# An antibody Fv against a Thermoplasmata flavin reductase

An arginine projecting from a helix was the landmark of this site on the target, a flavin reductase from Thermoplasmata. Acidic residues flanked it, and neighbouring strands and loops offered a mix of charged and nonpolar side chains. All structures and binding outcomes here were computational estimates, and none was measured.

Target sequence: MDKEALLKVTYGMYIVSSMKGQRMNGLVINTANQVTSKPACVSICINRENLTHEYIRDSGVFSISILKQETPLKFIGRWGFRSGRDIDKFEGTSYKTGKSGAPIVLDNALGYLDLKLLDHLSVGTHTIFVGEIMESEMMEDTAPLTYSYYRNIRGGRSSRYAPTYEE

Starting Fv: VH: EVQLQQSGPELVKPGASVKISCKASGYTFTKYAMHWVKQSHGKSLEWVGYTDSDGGFIGYNQKFKSKATLTLDNSSRTAYMELRSLTSEDSAVYYCVRTAIRGGRVAFAYWGQGTTLTVSS VL: DIKMTQSPSSMYASLGERVTITCKASQGIYIFLSWFQQKPGKSPKTLIYRADDLHDGVPSRFSGSGSGQDYSLTISSLEYEDMGIYYCLQNSKDPFTFGAGTKLELK

The two are predicted to dock like this:
Amino acid sequence: MDKEALLKVTYGMYIVSSMKGQRMNGLVINTANQVTSKPACVSICINRENLTHEYIRDSGVFSISILKQETPLKFIGRWGFRSGRDIDKFEGTSYKTGKSGAPIVLDNALGYLDLKLLDHLSVGTHTIFVGEIMESEMMEDTAPLTYSYYRNIRGGRSSRYAPTYEE
Amino acid sequence: EVQLQQSGPELVKPGASVKISCKASGYTFTKYAMHWVKQSHGKSLEWVGYTDSDGGFIGYNQKFKSKATLTLDNSSRTAYMELRSLTSEDSAVYYCVRTAIRGGRVAFAYWGQGTTLTVSS
Amino acid sequence: DIKMTQSPSSMYASLGERVTITCKASQGIYIFLSWFQQKPGKSPKTLIYRADDLHDGVPSRFSGSGSGQDYSLTISSLEYEDMGIYYCLQNSKDPFTFGAGTKLELK
């Protein structure tokens, strides 16, 4: 497989969050895509071992926070490289609760989507979740963080939960 | 077409156990959670618990945790609820209920026909 | 436990009438609210889930609304087959809890 072609696939950078009972968790993803416009639906892709995978699967709701270009690497490290089994990522985080009941991270977000789960498909180590947008809001008119910018300009690395993780 | 076929009525004595079955058809059994609901005569509905083969979870309403045991047999596409140490308070109609979407604790959509349990001395 | 209070406990209505049944939760339950219809001697039938999502095969005269603690089921034009008992359910917090029901009878 020629990895150069795969590196040319483009992505954004997002926080996906969900809940189970009173517990909340989220993670950094780059695999969010709009699927349909009527109704407006978005897909995300999450490793089956992530705690947030369990939360989405259990509650049927999730949110997507769209990260700003200038999001600090330390913030991405906390949400992308730390497990919610080990730390409470929401402690000290600015967030709100969406109409769905999903937590929505506001820190470093230029906007958000609040979604209800429609269906999901598992492919190997990952699950694709498709949600319908219940509510969305723009909070700041600024450039979004792209995966290309994160990797090539900011010197960022892939999460250990990514399928292509290497040191 | 989703169908949930429950086992027939049960008349049992106090102190016995009973195992109620719920045979599923019309969908991929292992991908949807199955819930159980009790309806006492003239009373509201009560949630008993669920099994979610896809997620690997079993959960109980604490009220029923010492009374009910929920199990699955994937090869026969059948969910089971065993009720033990029966008393007259356990006399009710019991339903199995499949969720609307694939998810553990998501909304109910498809109901079995019910199993009437009568506990009588 | 979250207490679900339905109103009214029973009512009479005429064919073609707009009917509204309410359900109040003792705390916020977001979209985790469903409505069911039960006819005598039958199992419940799902009408609405996630507060306002109509289940497949349910007539469009049924609709759900509400948020927070206050939810409603509306039948826009009552039909003969709509007689029965209506229940709400919250699945926001364990244990899942049902309302006591609203009996709808033809006037």

HC and LC mark the binder's heavy and light chains, each numbered sequentially rather than by an antibody scheme.

In the starting model, HC Asp52 and Asp54 formed salt bridges with that arginine, target Arg57. From CDR-H3, HC Arg102 and Arg105 paired with target Asp119 and Asp58, respectively. LC Tyr30, Ile31 and Phe32 covered the less charged surface around target Met19, Val61 and Ser100.

## Round 1

Combining HC p.Tyr50Lys/p.Arg102Lys/p.Val106Ala with LC p.Tyr30His gave a large predicted loss against the starting design. HC Arg102 had engaged target His120 as well as Asp119, and LC Tyr30 had rested on target Thr97, Ser100 and Gly101. HC Tyr50 and Val106 had only grazed the area around target Asp58.

The variant could not be placed reliably. Losing arginine's flat guanidinium group or tyrosine's larger ring may have mattered, but neither change was isolated.

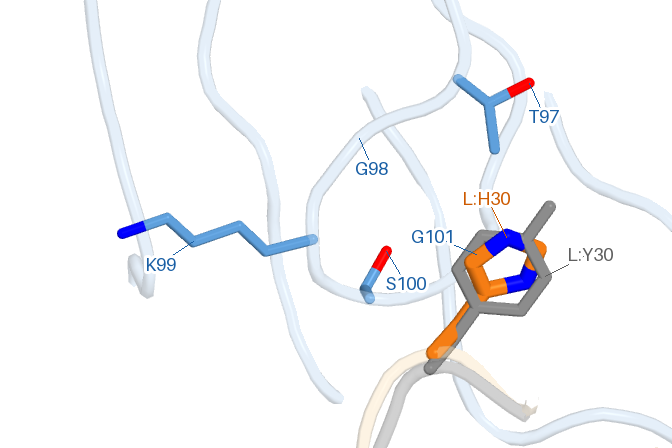
LC p.Tyr30His overlaid on the earlier pose near target Thr97, Ser100 and Gly101, with the old side chain gray, the new one orange and target residues blue. Dashes in these pictures mark polar contacts in a single prediction; a bond that most other predictions lack is treated as absent in the text.

## Round 2

HC p.Tyr50Ser/p.Asp52Thr/p.Gly55Tyr with LC p.Ile31Leu was predicted to be very harmful, so the starting design remained the current lead. Threonine could not reproduce the salt bridge from HC Asp52 to target Arg57, and tyrosine at HC 55 added bulk near the same arginine. LC Ile31 had fitted against target Val61, Ser100 and Met134, where leucine's different branching might sit less well. With no dependable pose, the cause stayed open.

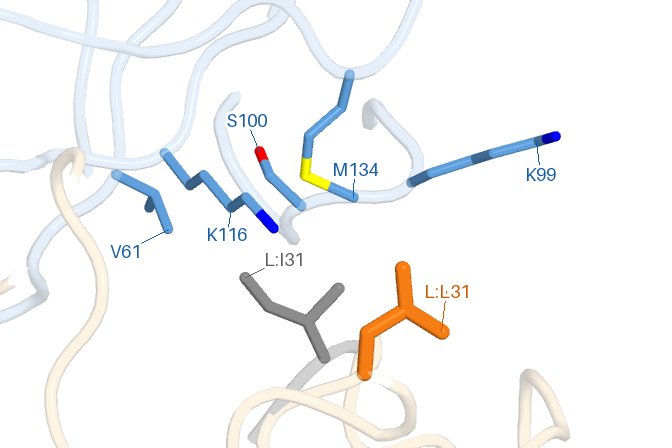
LC p.Ile31Leu overlaid on the earlier pose near target Val61, Ser100 and Met134.

## Round 3

LC p.Ser92Phe/p.Lys93Tyr brought a predicted gain and became the current lead. In CDR-L3, Ser92 had made no consistent contact, whereas phenylalanine reached target Met19. LC Lys93 had merely brushed target Gln22, and tyrosine now lay against it. Aromatic rings suit methionine's polarizable side chain, so added packing was a plausible explanation, although the credit belonged to the pair.

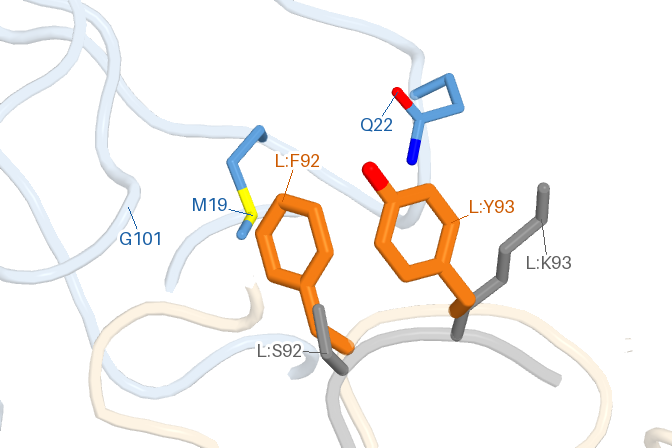
LC p.Ser92Phe/p.Lys93Tyr with target Met19, Gln22 and Gly101.

## Round 4

With HC p.Arg102Lys and LC p.Tyr30Phe/p.Arg50Lys/p.Tyr93Lys, the Fv was expected to be a much weaker binder than the current lead. LC Arg50 had hydrogen-bonded to the backbone of target Gly60 and Leu117, and HC Arg102 to that of target His120. Lysine keeps the charge but cannot spread its hydrogen bonds as widely.

The mutations also removed the hydroxyl of LC Tyr30 and the new ring beside target Gln22. No credible complex emerged to distinguish these possible costs.

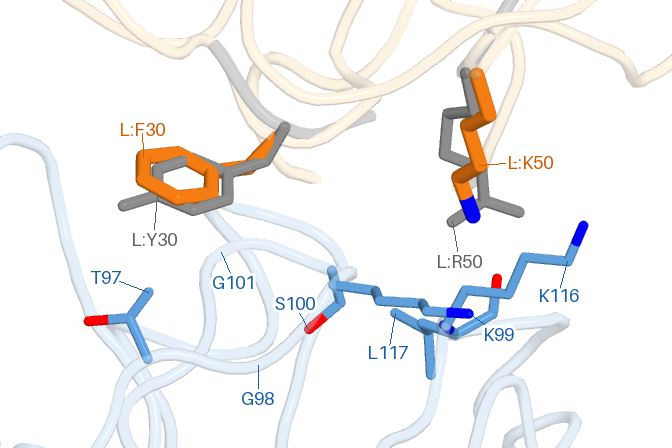
LC p.Tyr30Phe/p.Arg50Lys overlaid on the earlier pose near target Thr97, Ser100, Lys116 and Leu117.

## Round 5

Pairing HC p.Gly55Asp with LC p.Phe32His produced a large predicted loss. HC Gly55 had sat at the fringe of target Arg57, while LC Phe32 had covered target Met19, Ser59 and Val61. The variant offered an acid near the arginine and a smaller, more polar ring, but its placement was uncertain and the contacts did not explain the result.

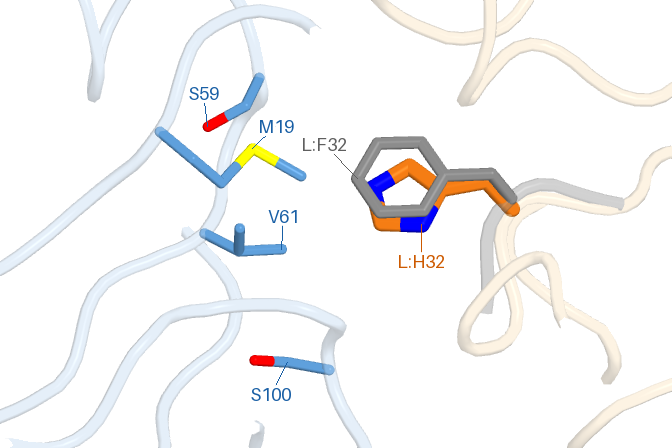
LC p.Phe32His overlaid on the earlier pose near target Met19, Ser59, Val61 and Ser100.

## Round 6

LC p.Ile31Leu/p.Phe32Leu was predicted to be strongly harmful. In the current lead, LC Ile31 touched target Ser100 and Met134, beside the LC Phe32 ring on target Met19 and Val61. The leucines preserved hydrophobicity yet gave no trustworthy pose, suggesting that shape mattered at one or both positions.

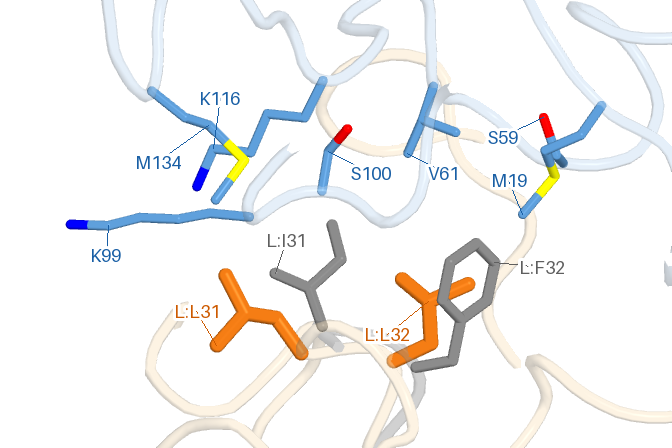
LC p.Ile31Leu/p.Phe32Leu overlaid on the earlier pose near target Met19, Val61, Ser100 and Met134.

## Round 7

The HC p.Asp52Val/p.Val106Ala variant was expected to be a far weaker binder. Valine at HC 52 removed a carboxylate paired with target Arg57, and alanine shortened a residue that had skimmed target Arg57 through Gly60. The salt bridge seemed the likelier cost, but the variant had no reliable pose and neither mutation was tested alone.

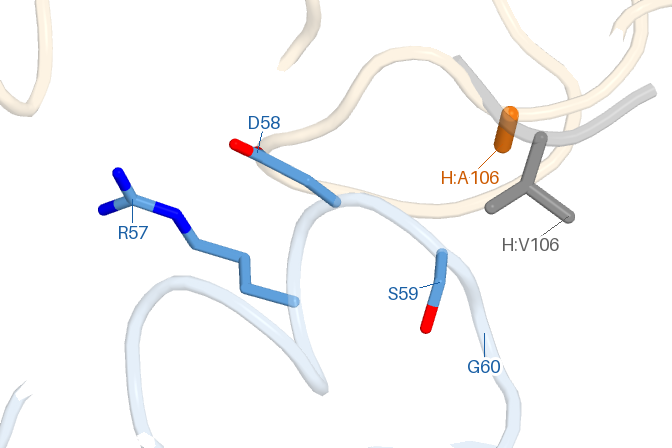
HC p.Val106Ala with target Arg57, Asp58, Ser59 and Gly60.

## Round 8

HC p.Arg102Glu/p.Arg105Ala led to a predicted loss. HC Glu102 still touched and hydrogen-bonded to target His120, but the salt bridge to target Asp119 was gone. HC Ala105 gave up both packing and charge pairing with target Asp58, which now lay close to the like-charged HC Asp52. Leaving these target acids without positive partners probably accounted for the decline.

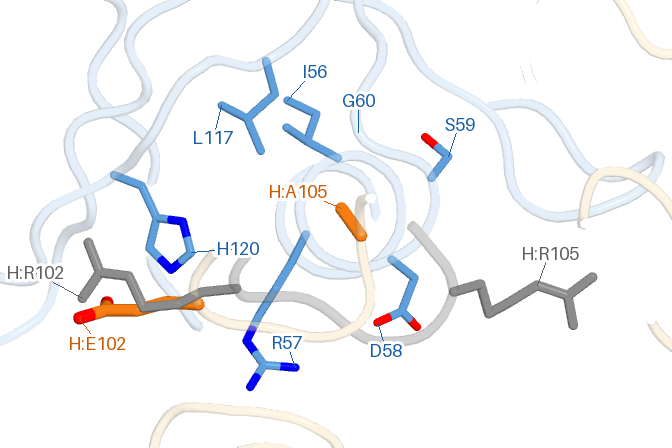
HC p.Arg102Glu/p.Arg105Ala with target Arg57, Asp58, Leu117 and His120.

## Round 9

HC p.Ile101Val/p.Val106Ile together with LC p.Phe32Trp/p.Phe92Tyr was predicted to be very harmful. Both HC positions made only glancing contact before and after. LC Trp32 kept the packing against target Met19, Ser59 and Val61 and added a hydrogen bond to the target Ser100 backbone, while LC Tyr92 stayed on target Met19. Nothing in these contacts explained so large a loss.

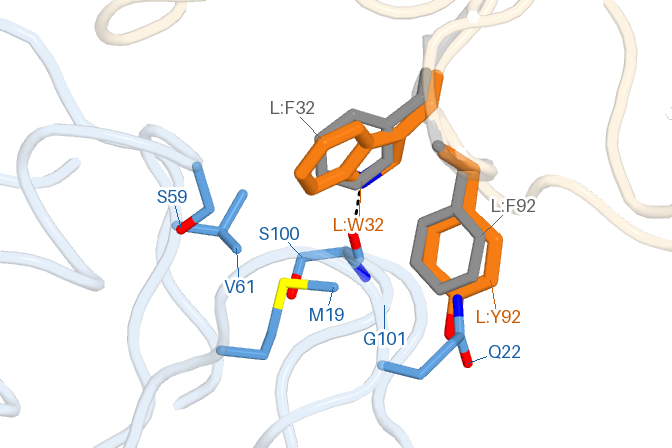
LC p.Phe32Trp/p.Phe92Tyr with target Met19, Ser59, Val61 and Ser100.

## Round 10

For HC p.Val106Ser with LC p.Phe92Leu, the result was a predicted loss. HC Ser106 remained marginal beside target Asp58 and Ser59. LC Leu92 still met target Met19, and LC Tyr93 gained contact with target Gly21. Leucine may have covered the methionine less well than a ring, or serine may have loosened CDR-H3, but the contacts did not settle it.

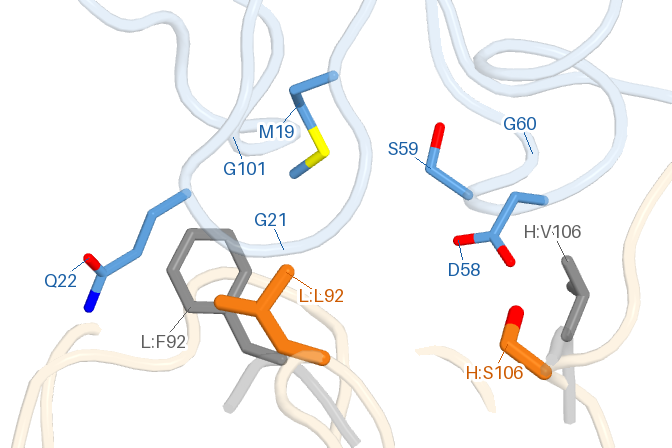
LC p.Phe92Leu and HC p.Val106Ser with target Met19, Gly21, Asp58 and Ser59.

## Round 11

LC p.Tyr30Ile/p.Phe32Pro was expected to make a much weaker binder. It removed both CDR-L1 rings, one lying along target Thr97, Lys99, Ser100 and Gly101, the other over target Met19, Ser59 and Val61. Proline also restricts the backbone and could have reshaped the loop, though no convincing pose was available to check this.

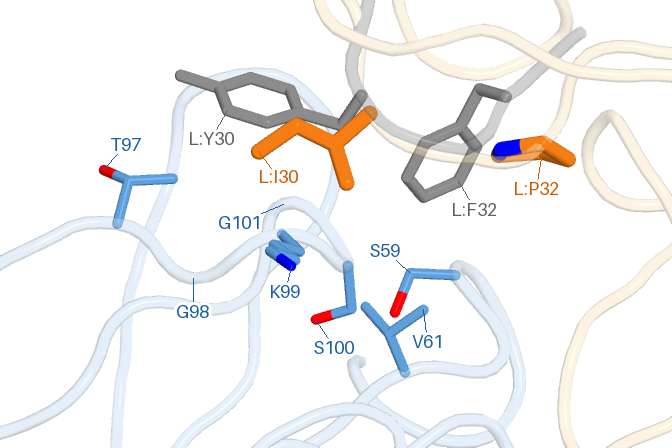
LC p.Tyr30Ile/p.Phe32Pro overlaid on the earlier pose near target Val61, Thr97 and Ser100.

## Round 12

HC p.Gly55Asp/p.Phe57Lys with LC p.Phe32His/p.Tyr93Glu was predicted to be helpful, and this variant became the current lead. HC Asp55 formed a salt bridge with target Arg57, and HC Lys57 paired with target Glu54, where phenylalanine had offered only packing. LC His32 stayed on target Met19 and Val61 and hydrogen-bonded to the target Ser100 backbone. LC Glu93 largely relinquished the contact with target Gln22.

Nearby contacts shifted too. HC Ile101 settled against target Leu118, and backbone hydrogen bonding to target Arg57 passed from HC Gly104 to HC Gly103 and Arg105. HC Asp54 lost its packing against that arginine, and HC Arg102 its bond to the target His120 backbone.

Round 5 had made the same mutations at HC 55 and LC 32 in the same parent, with a large predicted loss. Adding HC Lys57 and LC Glu93 therefore reversed the outcome, perhaps by matching the helix's charges more completely, although their contributions were not separated.

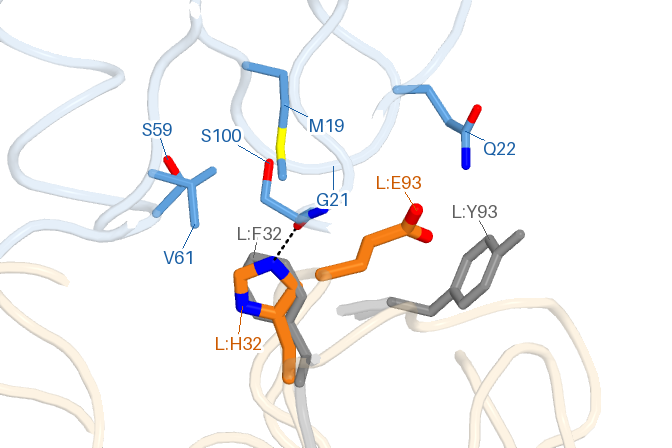
LC p.Phe32His/p.Tyr93Glu with target Met19, Gln22, Val61 and Ser100.

## Round 13

HC p.Gly104Asp plus LC p.Asp94Glu came out as a predicted loss. HC Asp104 gained contact with target Gly60, but the neighbouring HC Arg105 no longer lay against target Asp58. LC Asp94 had formed a salt bridge with target Lys20, which glutamate scarcely contacted despite carrying the same charge. Side-chain length at LC 94, glycine's flexibility at HC 104, or both may have mattered.

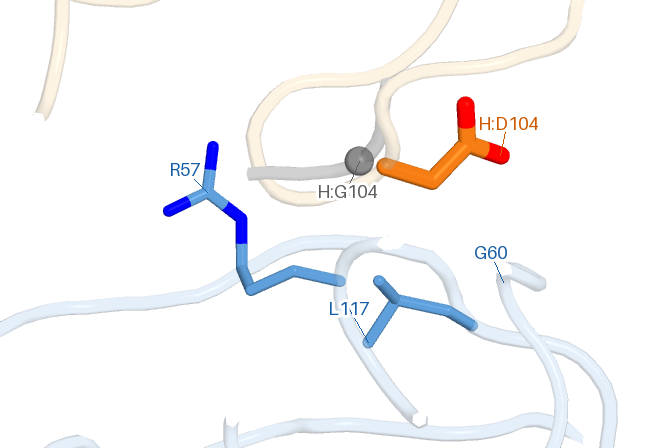
HC p.Gly104Asp with target Arg57, Gly60 and Leu117.

## Round 14

The Fv carrying HC p.Lys31Thr/p.Arg105Gln and LC p.Arg50Tyr/p.Asp53Gln was expected to be a far weaker binder than the current lead. HC Thr31 lost lysine's hydrogen bond to the target His120 backbone. HC Gln105 kept its backbone bond to target Arg57 but lost its packing and the salt bridge to target Asp58. LC Gln53 offered target Lys116 a hydrogen bond in place of a salt bridge.

LC Tyr50 preserved arginine's contacts, and new ones joined HC Arg102 to target His120 and HC Val106 to target Ser59. These apparently could not make up for the lost interactions.

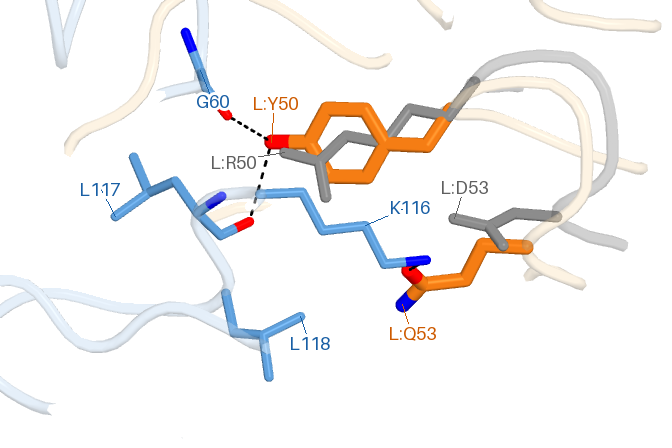
LC p.Arg50Tyr/p.Asp53Gln with target Gly60, Lys116 and Leu117.

## The final design and what the target favored

The round 12 design was the best overall and was expected to be a much stronger binder than the start. It carried HC p.Gly55Asp/p.Phe57Lys and LC p.Phe32His/p.Ser92Phe/p.Lys93Glu.

Final Fv: VH: EVQLQQSGPELVKPGASVKISCKASGYTFTKYAMHWVKQSHGKSLEWVGYTDSDDGKIGYNQKFKSKATLTLDNSSRTAYMELRSLTSEDSAVYYCVRTAIRGGRVAFAYWGQGTTLTVSS VL: DIKMTQSPSSMYASLGERVTITCKASQGIYIHLSWFQQKPGKSPKTLIYRADDLHDGVPSRFSGSGSGQDYSLTISSLEYEDMGIYYCLQNFEDPFTFGAGTKLELK

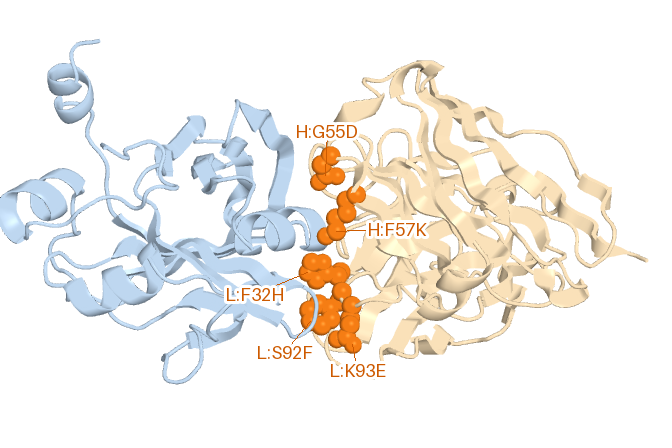
The whole final complex, with the target pale blue, the binder pale orange and side chains differing from the start as orange spheres.

The predictions favored complementary charges along the helix: aspartates at HC 52, 54 and 55 around target Arg57, lysine at HC 57 for target Glu54, and arginine at HC 105 for target Asp58. Beyond it, HC Arg102 paired with target Asp119, LC Asp53 with target Lys116, and LC Asp94 with target Lys20, while HC Lys31 and LC Arg50 reached the target's backbone.

Around target Met19, Val61 and Ser100, the preferred arrangement was tyrosine at LC 30, isoleucine at LC 31, phenylalanine at LC 92 and a modest ring at LC 32, where histidine's success depended on the accompanying mutations. The predictions argued against combinations that removed salt bridges or traded those rings for aliphatic side chains. Even conservative swaps, such as arginine to lysine or aspartate to glutamate, appeared only in variants predicted to bind more weakly.